Antibody mutations at the surface of a CheY-like chemotaxis protein

The surface covered by this antibody Fv included a stretch of β-strand, a neighbouring helix and loops rich in charged side chains. It belonged to the target, a bacterial CheY-like chemotaxis protein.

Target sequence: MKPIKILLVEDNEGDIVLTCDALEDCRIVNEVTVIRDGESAINFFKNLKDKDSRPDLVLLDINLPKKNGIEVLIFLKNNETYKQMPVIMLTTSSSEKDITLSYKNYANCYITKPIEVAEFMEAITKIEEFWFNIVTIPQR

Starting design: VH: DVKLQESGGGLVQPGGSLKLSCAASGFTFSSYRMSWVRQTPEKRLEWVAYISIDGSNKYYPDTVKGRFTISRDNAKNTLYLQMNSLKEDTAMYYCARIDTWNYQGMHMDVWGAGTTVTVSS VL: DIQMTQSPSSLSASLGGKVTITCKASQDIPDFLAWYQHKPGKGPRLLIHYASRLQPGIPSRFSGSGSGRDYSFSISNLEPEDIATYYCLQYFSTWTFGGGTKLEIK

Backbone model:
Amino acid sequence: MKPIKILLVEDNEGDIVLTCDALEDCRIVNEVTVIRDGESAINFFKNLKDKDSRPDLVLLDINLPKKNGIEVLIFLKNNETYKQMPVIMLTTSSSEKDITLSYKNYANCYITKPIEVAEFMEAITKIEEFWFNIVTIPQR
Amino acid sequence: DVKLQESGGGLVQPGGSLKLSCAASGFTFSSYRMSWVRQTPEKRLEWVAYISIDGSNKYYPDTVKGRFTISRDNAKNTLYLQMNSLKEDTAMYYCARIDTWNYQGMHMDVWGAGTTVTVSS
Amino acid sequence: DIQMTQSPSSLSASLGGKVTITCKASQDIPDFLAWYQHKPGKGPRLLIHYASRLQPGIPSRFSGSGSGRDYSFSISNLEPEDIATYYCLQYFSTWTFGGGTKLEIK
């Protein structure tokens, strides 16, 4: 059984730990790659060697150093190879500007991070259940 | 046991050609990306070729591009390196497996013992 | 292309001691760094990947750390079998090895 490939683009170490812990506890076997800034995230995609190395899903924070998450989203959704890949914004920002701009740039989903640890981990579990148990994702 | 065994090294004249083989055992060869890496007489390690699982993507550094061709036969569990127009290519050549099950897994995880290629007149 | 500068090029240390080897990348390689041990007559042996993740079966006296462009590899409680040449590898953009560090035990 092939692990689901998840790219987590996040610079907050606490949130990285919580997200990785929640995904490790999920029923579906998954692999998580962590990138901590937007410039490195864009370069990660530019450096991919084949379609089997592409993520199945991207969890993307907006507040990133060097290039922010909206810039990463725009890069992905303007790229013919990657625009069909699910990109889920997972961010502390609840501003209407960020929500609107994300959907205008074809984010598949926007989730404001819960403050409470238990709710945060539950949100990650629900993302996994929905996107990998219910939703049909395009082939890589 | 996961094993890689290179063969086909030897002495060759400048401008000559040589084909290396790498026999794989102990794992599902057709599920793994493969590479060739060489160690120069100066003890430097240099990546020289990459091939994707189905052979559809191949990459080379500029130093060997156009002269070397990587290929694989998944039915025979064998990796190849065709080397043409040999010049400053004297080295120990290693076959190396690229890990597919680690999410940071584009590194070489298993290597053969190597085969020596010497280019001299 | 990403350049890797590995230091020192050679190193001599006592049994039971500790050594540290460094690699510096010419640009950020977000933890896409591996460390190898290479002994004559054998292929390189993977010790550490993703900067700090120890391979199964590798003793915990080997460790890796660092981030961004600056990475370190350490061996504590040096043993005679640790005599080898050590290489870092960046695998973020193609594959570039450091120049190597020859370790001798005095």
């Amino acid at each position: 059984m092939k692990p689901i490939k998840i790219l987590l683009v996040e610079d907050n170490e606490g949130d990285i730990v919580l997200t990785c812990d929640a995904l490790e506890d999920c029923r579906i076997v998954n692999e998580v790659t962590v990138i901590r800034d937007g410039e490195s995230a864009i370069n990660f995609f530019k450096n991919l060697k084949d379609k089997d190395s592409r993520p199945d899903l991207v969890l993307l924070d907006i507040n990133l150093p060097k290039k922010n998450g909206i810039e990463v989203l725009i890069f992905l959704k303007n790229n013919e190879t990657y625009k069909q890949m699910p990109v889920i914004m997972l961010t502390t920002s609840s501003s209407e500007k960020d929500i609107t701009l994300s959907y205008k740039n074809y984010a598949n989903c926007y989730i404001t991070k819960p403050i409470e640890v238990a709710e945060f981990m539950e949100a990650i579990t629900k993302i996994e259940e929905f996107w990998f148990n219910i939703v049909t994702i395009p082939q890589r | 046991d996961v094993k890689l065994q290179e063969s086909g090294g030897g002495l060759v004249q400048p401008g000559g050609s040589l084909k290396l083989s790498c026999a794989a055992s102990g794992f599902t060869f057709s599920s793994y990306r493969m590479s060739w890496v060489r160690q120069t007489p100066e003890k430097r390690l240099e990546w020289v070729a990459y091939i994707s699982i189905d052979g559809s993507n191949k990459y080379y550094p500029d130093t060997v591009k156009g002269r070397f061709t990587i290929s694989r036969d998944n039915a025979k569990n064998t990796l190849y390196l065709q080397m043409n127009s040999l010049k400053e290519d004297t080295a120990m050549y290693y076959c190396a497996r690229i890990d597919t099950w680690n999410y940071q897994g584009m590194h070489m995880d298993v290597w053969g013992a190597g085969t020596t290629v010497t280019v001299s007149s | 292309d990403i350049q890797m500068t590995q230091s020192p090029s050679s190193l001599s240390a006592s049994l039971g001691g500790k050594v540290t080897i460094t690699c510096k990348a010419s640009q950020d390689i977000p933890d896409f760094l591996a460390w190898y041990q290479h002994k004559p007559g054998k292929g390189p042996r993977l010790l550490i990947h993703y900067a700090s993740r120890l391979q199964p079966g590798i003793p915990s006296r080997f460790s890796g750390s660092g981030s961004g462009r600056d990475y370190s590899f350490s061996i504590s409680n040096l043993e005679p079998e640790d005599i080898a040449t050590y290489y870092c590898l960046q695998y973020f953009s193609t594959w570039t090895f450091g120049g190597g560090t020859k370790l001798e035990i005095k």

Every structure here, and every gain, loss or tie, was computed rather than measured. Numbering runs sequentially along each chain, without an antibody scheme. Binder residues carry VH or VL, and all others are the target's. Each trial was built on and compared with the incumbent, the best design up to that point.

1. Swapped into the starting design, VH p.Trp101Ser severely impaired predicted binding. The CDR-H3 tryptophan had rested against target Lys2 and Pro3, and with serine no reliable complex emerged. The large ring may have mattered for that packing or for the shape of its own loop.

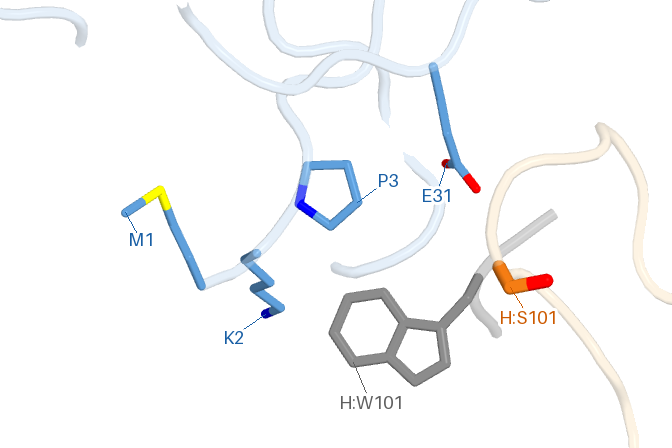
VH p.Trp101Ser, with the old side chain gray, the new one orange, and target Met1, Lys2, Pro3 and Glu31 blue. Throughout, dashed lines are the polar contacts of just the one model drawn; some don't hold up in repeat predictions, and the text doesn't count them.

2. The variant with VH p.Tyr50Leu and VL p.Ser93Asn was predicted to bind far worse. In CDR-H2, VH Tyr50 had packed against target Lys49 and hydrogen-bonded to Asp50, while VL Ser93 in CDR-L3 only grazed Asn47. The variant could not be placed with confidence, and either mutation could have been responsible.

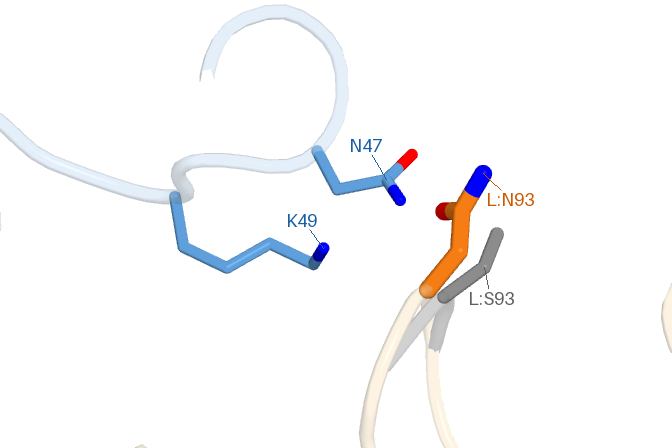
VL p.Ser93Asn with target Asn47 and Lys49.

3. The sequence containing VL p.Ser93Gly bound more tightly in the prediction and became the incumbent. Glycine, like serine, merely brushed target Asn47, so the contacts did not explain the gain. Its backbone freedom may have let CDR-L3 settle more comfortably.

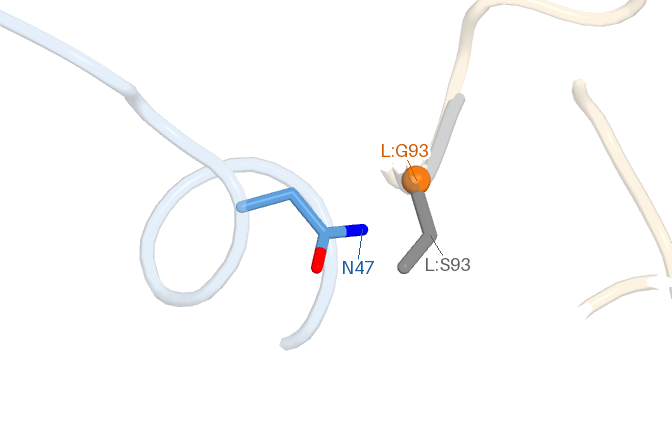
VL p.Ser93Gly beside target Asn47.

4. For VH p.Asn102Asp with VH p.Gln104Leu, computed affinity fell sharply. VH Asn102 had used its backbone to hydrogen-bond to target Glu31, whereas aspartate set a second negative charge beside that glutamate. Leucine packed against Thr33 but lacked the glutamine's hydrogen bond to the Val32 backbone. Repulsion and the missing bond were both plausible costs.

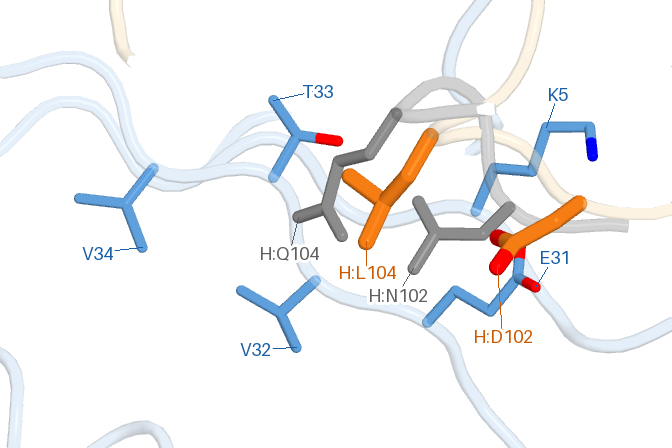
VH p.Asn102Asp and VH p.Gln104Leu along target Glu31, Val32 and Thr33.

5. Introduced together, VH p.Asn57Arg, VH p.Trp101Ser and VH p.Tyr103Phe greatly weakened modelled binding. In the incumbent, VH Asn57 skimmed target Lys49 and Asp50, VH Trp101 lay against Lys2, and VH Tyr103 against Phe44. No dependable pose was found. The tryptophan mutation had already done harm alone, so little could be learned about the other two.

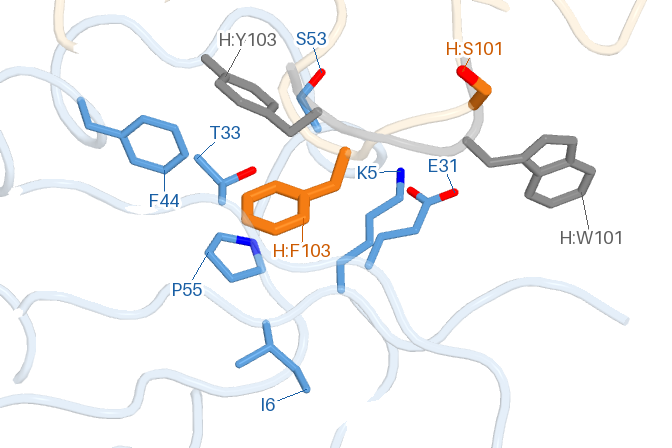
VH p.Tyr103Phe and VH p.Trp101Ser with target Lys5, Glu31, Thr33 and Phe44.

6. The variant carrying VH p.Trp101Gly and VH p.Tyr103Arg was expected to bind much worse. Without the rings that had met target Lys2 and Phe44, the antibody took a different pose. The arginine formed a salt bridge with Asp15 and hydrogen bonds to the Pro114 and Ile115 backbone, but sat near positive Lys113. The glycine hardly reached Glu116 and Val117. These new contacts apparently did not compensate for leaving the original site.

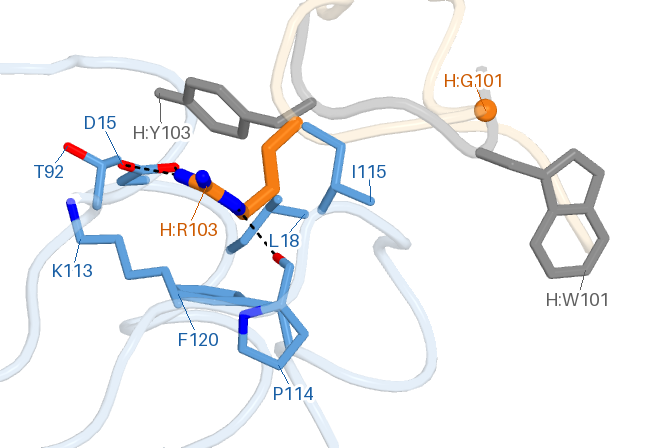
VH p.Tyr103Arg and VH p.Trp101Gly with target Asp15, Lys113 and Phe120.

7. The sequence containing VL p.Phe32Tyr was predicted to bind more loosely. The CDR-L1 phenylalanine had packed against target Thr33 and Phe44. Tyrosine made only glancing contact with them, and the neighbouring salt bridge from VL Asp31 to Arg36 disappeared. This fairly nonpolar spot probably accommodated the added hydroxyl poorly.

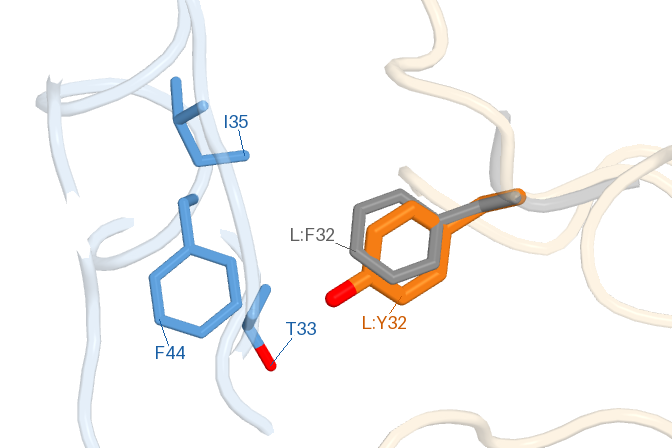
VL p.Phe32Tyr near target Thr33, Ile35 and Phe44.

8. With VH p.Arg33Leu, VH p.Ile53Leu and VL p.Pro30Ser, predicted affinity dropped steeply. VH Arg33 in CDR-H1 had made a salt bridge to target Asp50 and a hydrogen bond to Ser53. VH Ile53 had grazed Asp52, and VL Pro30 had rested on Ile35. No convincing complex remained. The lost charge pair was a natural suspect, though this trial did not isolate it.

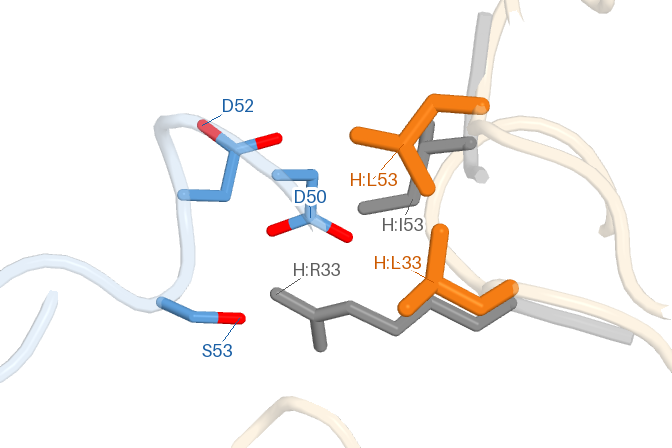
VH p.Arg33Leu and VH p.Ile53Leu with target Asp50, Asp52 and Ser53.

9. Placed in the incumbent, VL p.Asp28Asn left predicted binding about the same and was not kept. The aspartate had paired with target Lys66 while lying close to negative Asp37. Asparagine gave up the salt bridge but replaced the repulsion with a hydrogen bond to Asp37, seemingly an even trade.

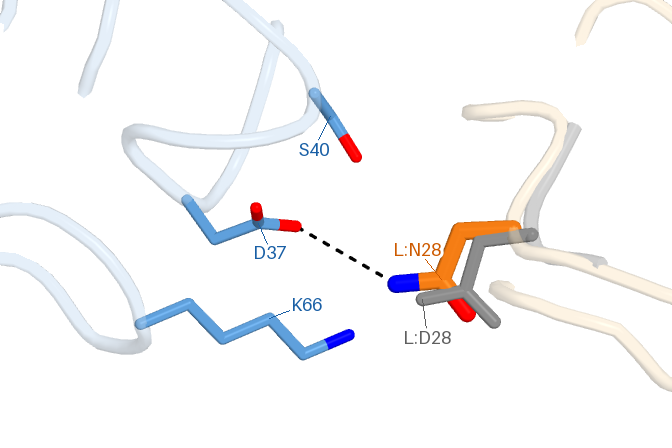
VL p.Asp28Asn near target Asp37, Ser40 and Lys66.

10. The variant combining VH p.Tyr50Trp, VH p.Tyr103Ser and VL p.Pro30Leu bound far worse in the model. The original residues had packed against target Lys49, Phe44 and Ile35, respectively. All three changed in size or shape, and without a trustworthy pose the damage could not be apportioned.

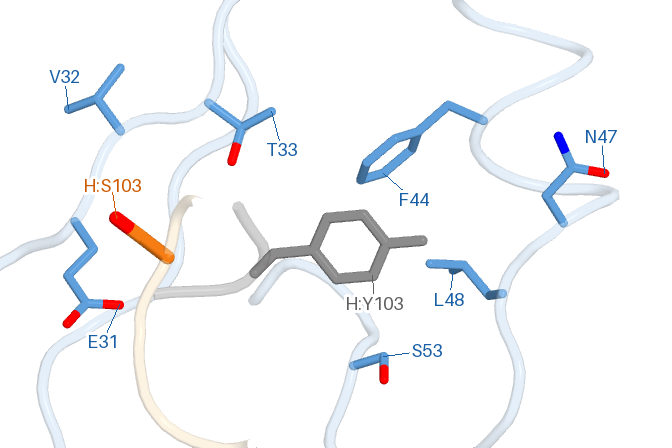
VH p.Tyr103Ser with target Glu31, Thr33 and Phe44.

11. The sequence containing VL p.Phe32Val was computed to bind much more loosely. Valine is nonpolar but probably too short to replace the ring against target Thr33 and Phe44, and no reliable pose resulted. Together with the tyrosine result, this suggested a need for both reach and a nonpolar tip.

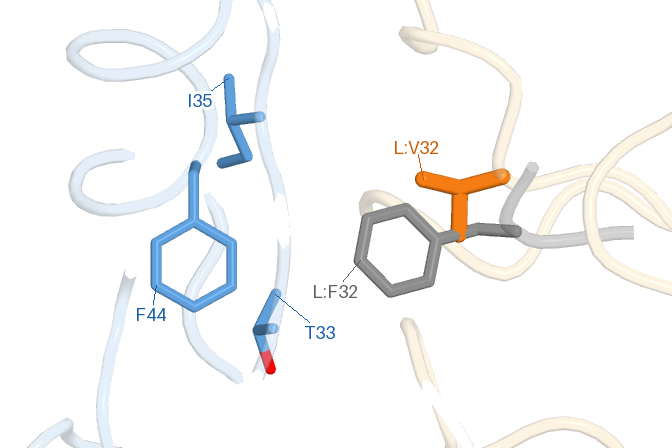
VL p.Phe32Val with target Thr33, Ile35 and Phe44.

12. For VH p.Arg33Leu alone, modelled affinity fell far below the incumbent's. Leucine could supply neither the salt bridge to target Asp50 nor the hydrogen bond to Ser53, and the antibody's placement became uncertain. This mutation was therefore enough for a loss like that in trial 8, although that did not clear its companions there.

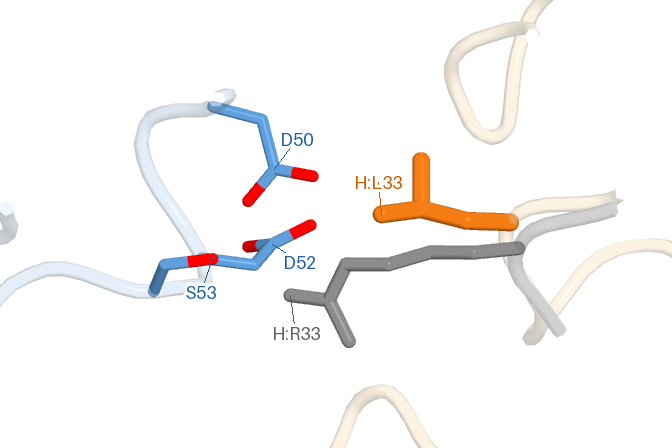
VH p.Arg33Leu with target Asp50, Asp52 and Ser53.

13. Swapped in together, VH p.Asn102His, VL p.Tyr50Leu and VL p.Thr94Asp boosted predicted binding, and all were carried forward. VL Thr94 had scarcely reached target Lys49, whereas aspartate formed a salt bridge with it. VH His102 only brushed Glu31, losing the backbone hydrogen bond, and VL Leu50 in CDR-L2 lost a faint contact with Val34. VH Trp101 also stopped packing against Lys2. The new charge pair was the likeliest benefit, but it was never tested alone.

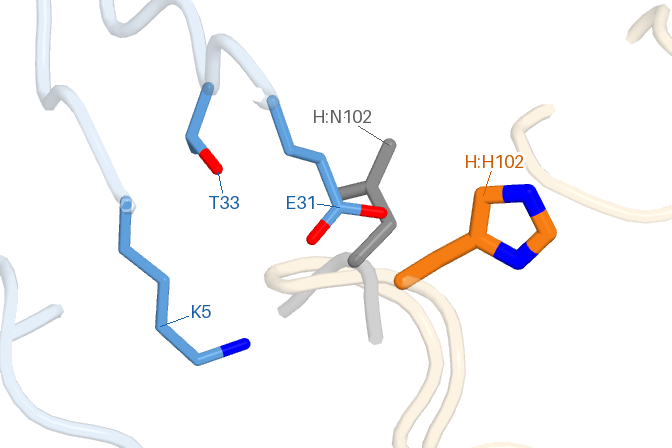
VH p.Asn102His near target Lys5, Glu31 and Thr33.

14. The VH p.Ser52Arg variant was predicted to bind worse. Serine had lightly touched target Asp50. Arginine packed against Asp50 and Lys51 and gained a salt bridge to Asp52, but also brought its charge close to Lys51. Repulsion, or the cost of confining a long side chain, may have outweighed the added contacts.

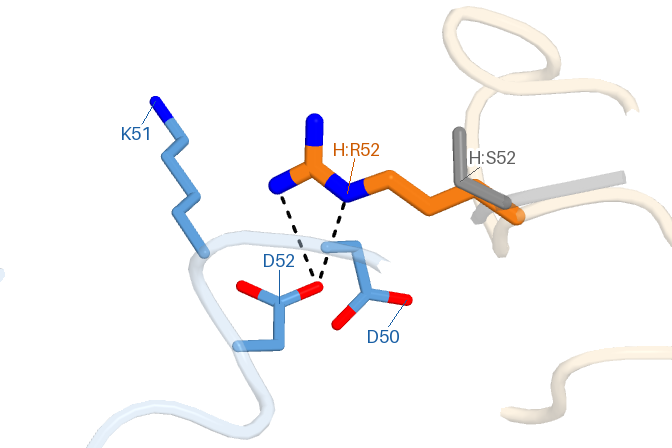
VH p.Ser52Arg beside target Asp50, Lys51 and Asp52.

15. The sequence containing VH p.Tyr50Phe and VL p.Leu50His bound more tightly in the model and became the incumbent. VH Phe50 kept the packing against target Lys49 without the hydrogen bond to Asp50, so that bond appeared dispensable here. VL His50, like the leucine before it, had no consistent target contact. The contacts left the gain unexplained, and neither mutation could be credited alone.

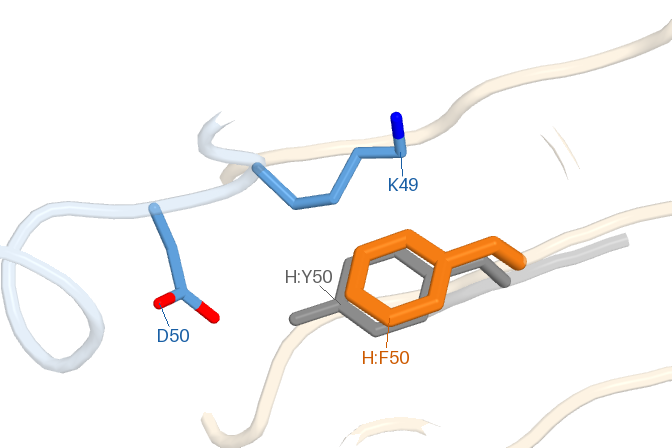
VH p.Tyr50Phe beside target Lys49 and Asp50.

16. For VH p.Gln104Asp with VL p.Pro30His, expected affinity fell heavily. The glutamine had bonded to the target Val32 backbone and packed against Thr33, while the shorter aspartate held no lasting contact. Histidine kept the proline's contact with Ile35 and added a hydrogen bond to Ser40. However, the salt bridges from VL Asp28 to Lys66 and VL Asp31 to Arg36 vanished, perhaps because CDR-L1 shifted.

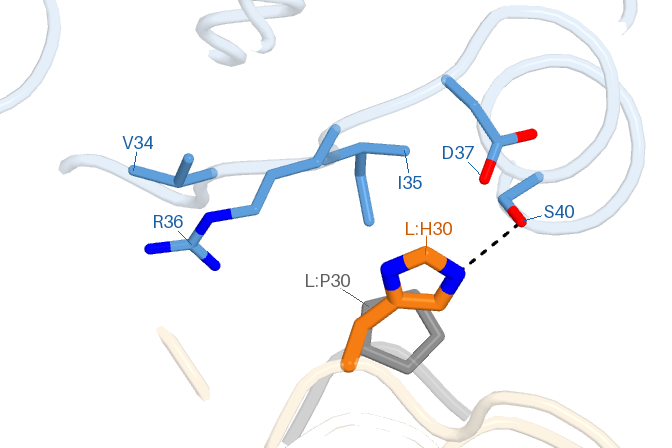
VL p.Pro30His near target Ile35, Arg36 and Ser40.

17. Added to the incumbent, VH p.Tyr103Arg, VL p.Pro30Tyr and VL p.Phe92Arg badly impaired computed binding. VH Tyr103 had nestled among target Lys5, Glu31, Thr33, Phe44 and Pro55. VL Pro30 had covered Ile35, and VL Phe92 had lain along the helix at Ser40, Asn43 and Phe44. No credible pose emerged. Replacing two rings around Phe44 with charges was plausibly costly, though losing the proline may also have contributed.

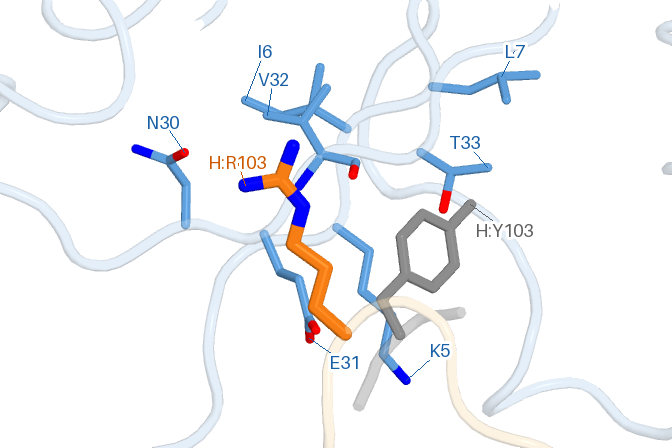
VH p.Tyr103Arg with target Lys5, Glu31 and Thr33.

The best design came from trial 15 and was predicted to bind far better than the start, with a confidently modelled interface. Its net mutations were VH p.Tyr50Phe, VH p.Asn102His, VL p.Tyr50His, VL p.Ser93Gly and VL p.Thr94Asp.

Final design: VH: DVKLQESGGGLVQPGGSLKLSCAASGFTFSSYRMSWVRQTPEKRLEWVAFISIDGSNKYYPDTVKGRFTISRDNAKNTLYLQMNSLKEDTAMYYCARIDTWHYQGMHMDVWGAGTTVTVSS VL: DIQMTQSPSSLSASLGGKVTITCKASQDIPDFLAWYQHKPGKGPRLLIHHASRLQPGIPSRFSGSGSGRDYSFSISNLEPEDIATYYCLQYFGDWTFGGGTKLEIK

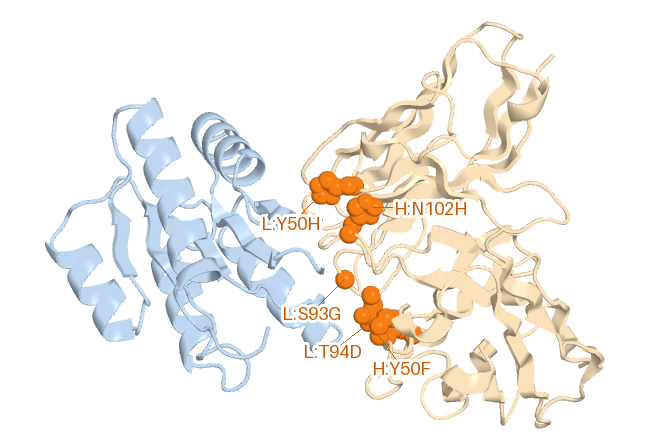
The whole final complex, with the target pale blue, the binder pale orange and side chains differing from the start as orange spheres.

Overall, the predictions favored matching charges at the target's Lys49 and Asp50 loop. VH Arg33 opposite Asp50 had direct support, while VL Asp94 opposite Lys49 was supported only in combination. VH Phe50, VH Tyr59, VH Met106 and VL Trp95 supplied packing around that lysine. Around target Phe44, the favored side chains were aromatic, most clearly VL Phe32, alongside VL Phe92 and VH Tyr103. The best design also retained VH Gln104 bonding to the strand backbone, VL Pro30 on Ile35 and VL Asp31 paired with Arg36. Glycine at VL 93 and tryptophan at VH 101 were preferred despite little direct contact in the final model.

The predictions argued against shrinking VL Phe32 or giving it a hydroxyl, removing the charge at VH 33, and putting arginine at VH 52 beside target Lys51. Less certainly, since those mutations came in groups, they disfavored an acid beside target Glu31 and charges in place of the rings around Phe44.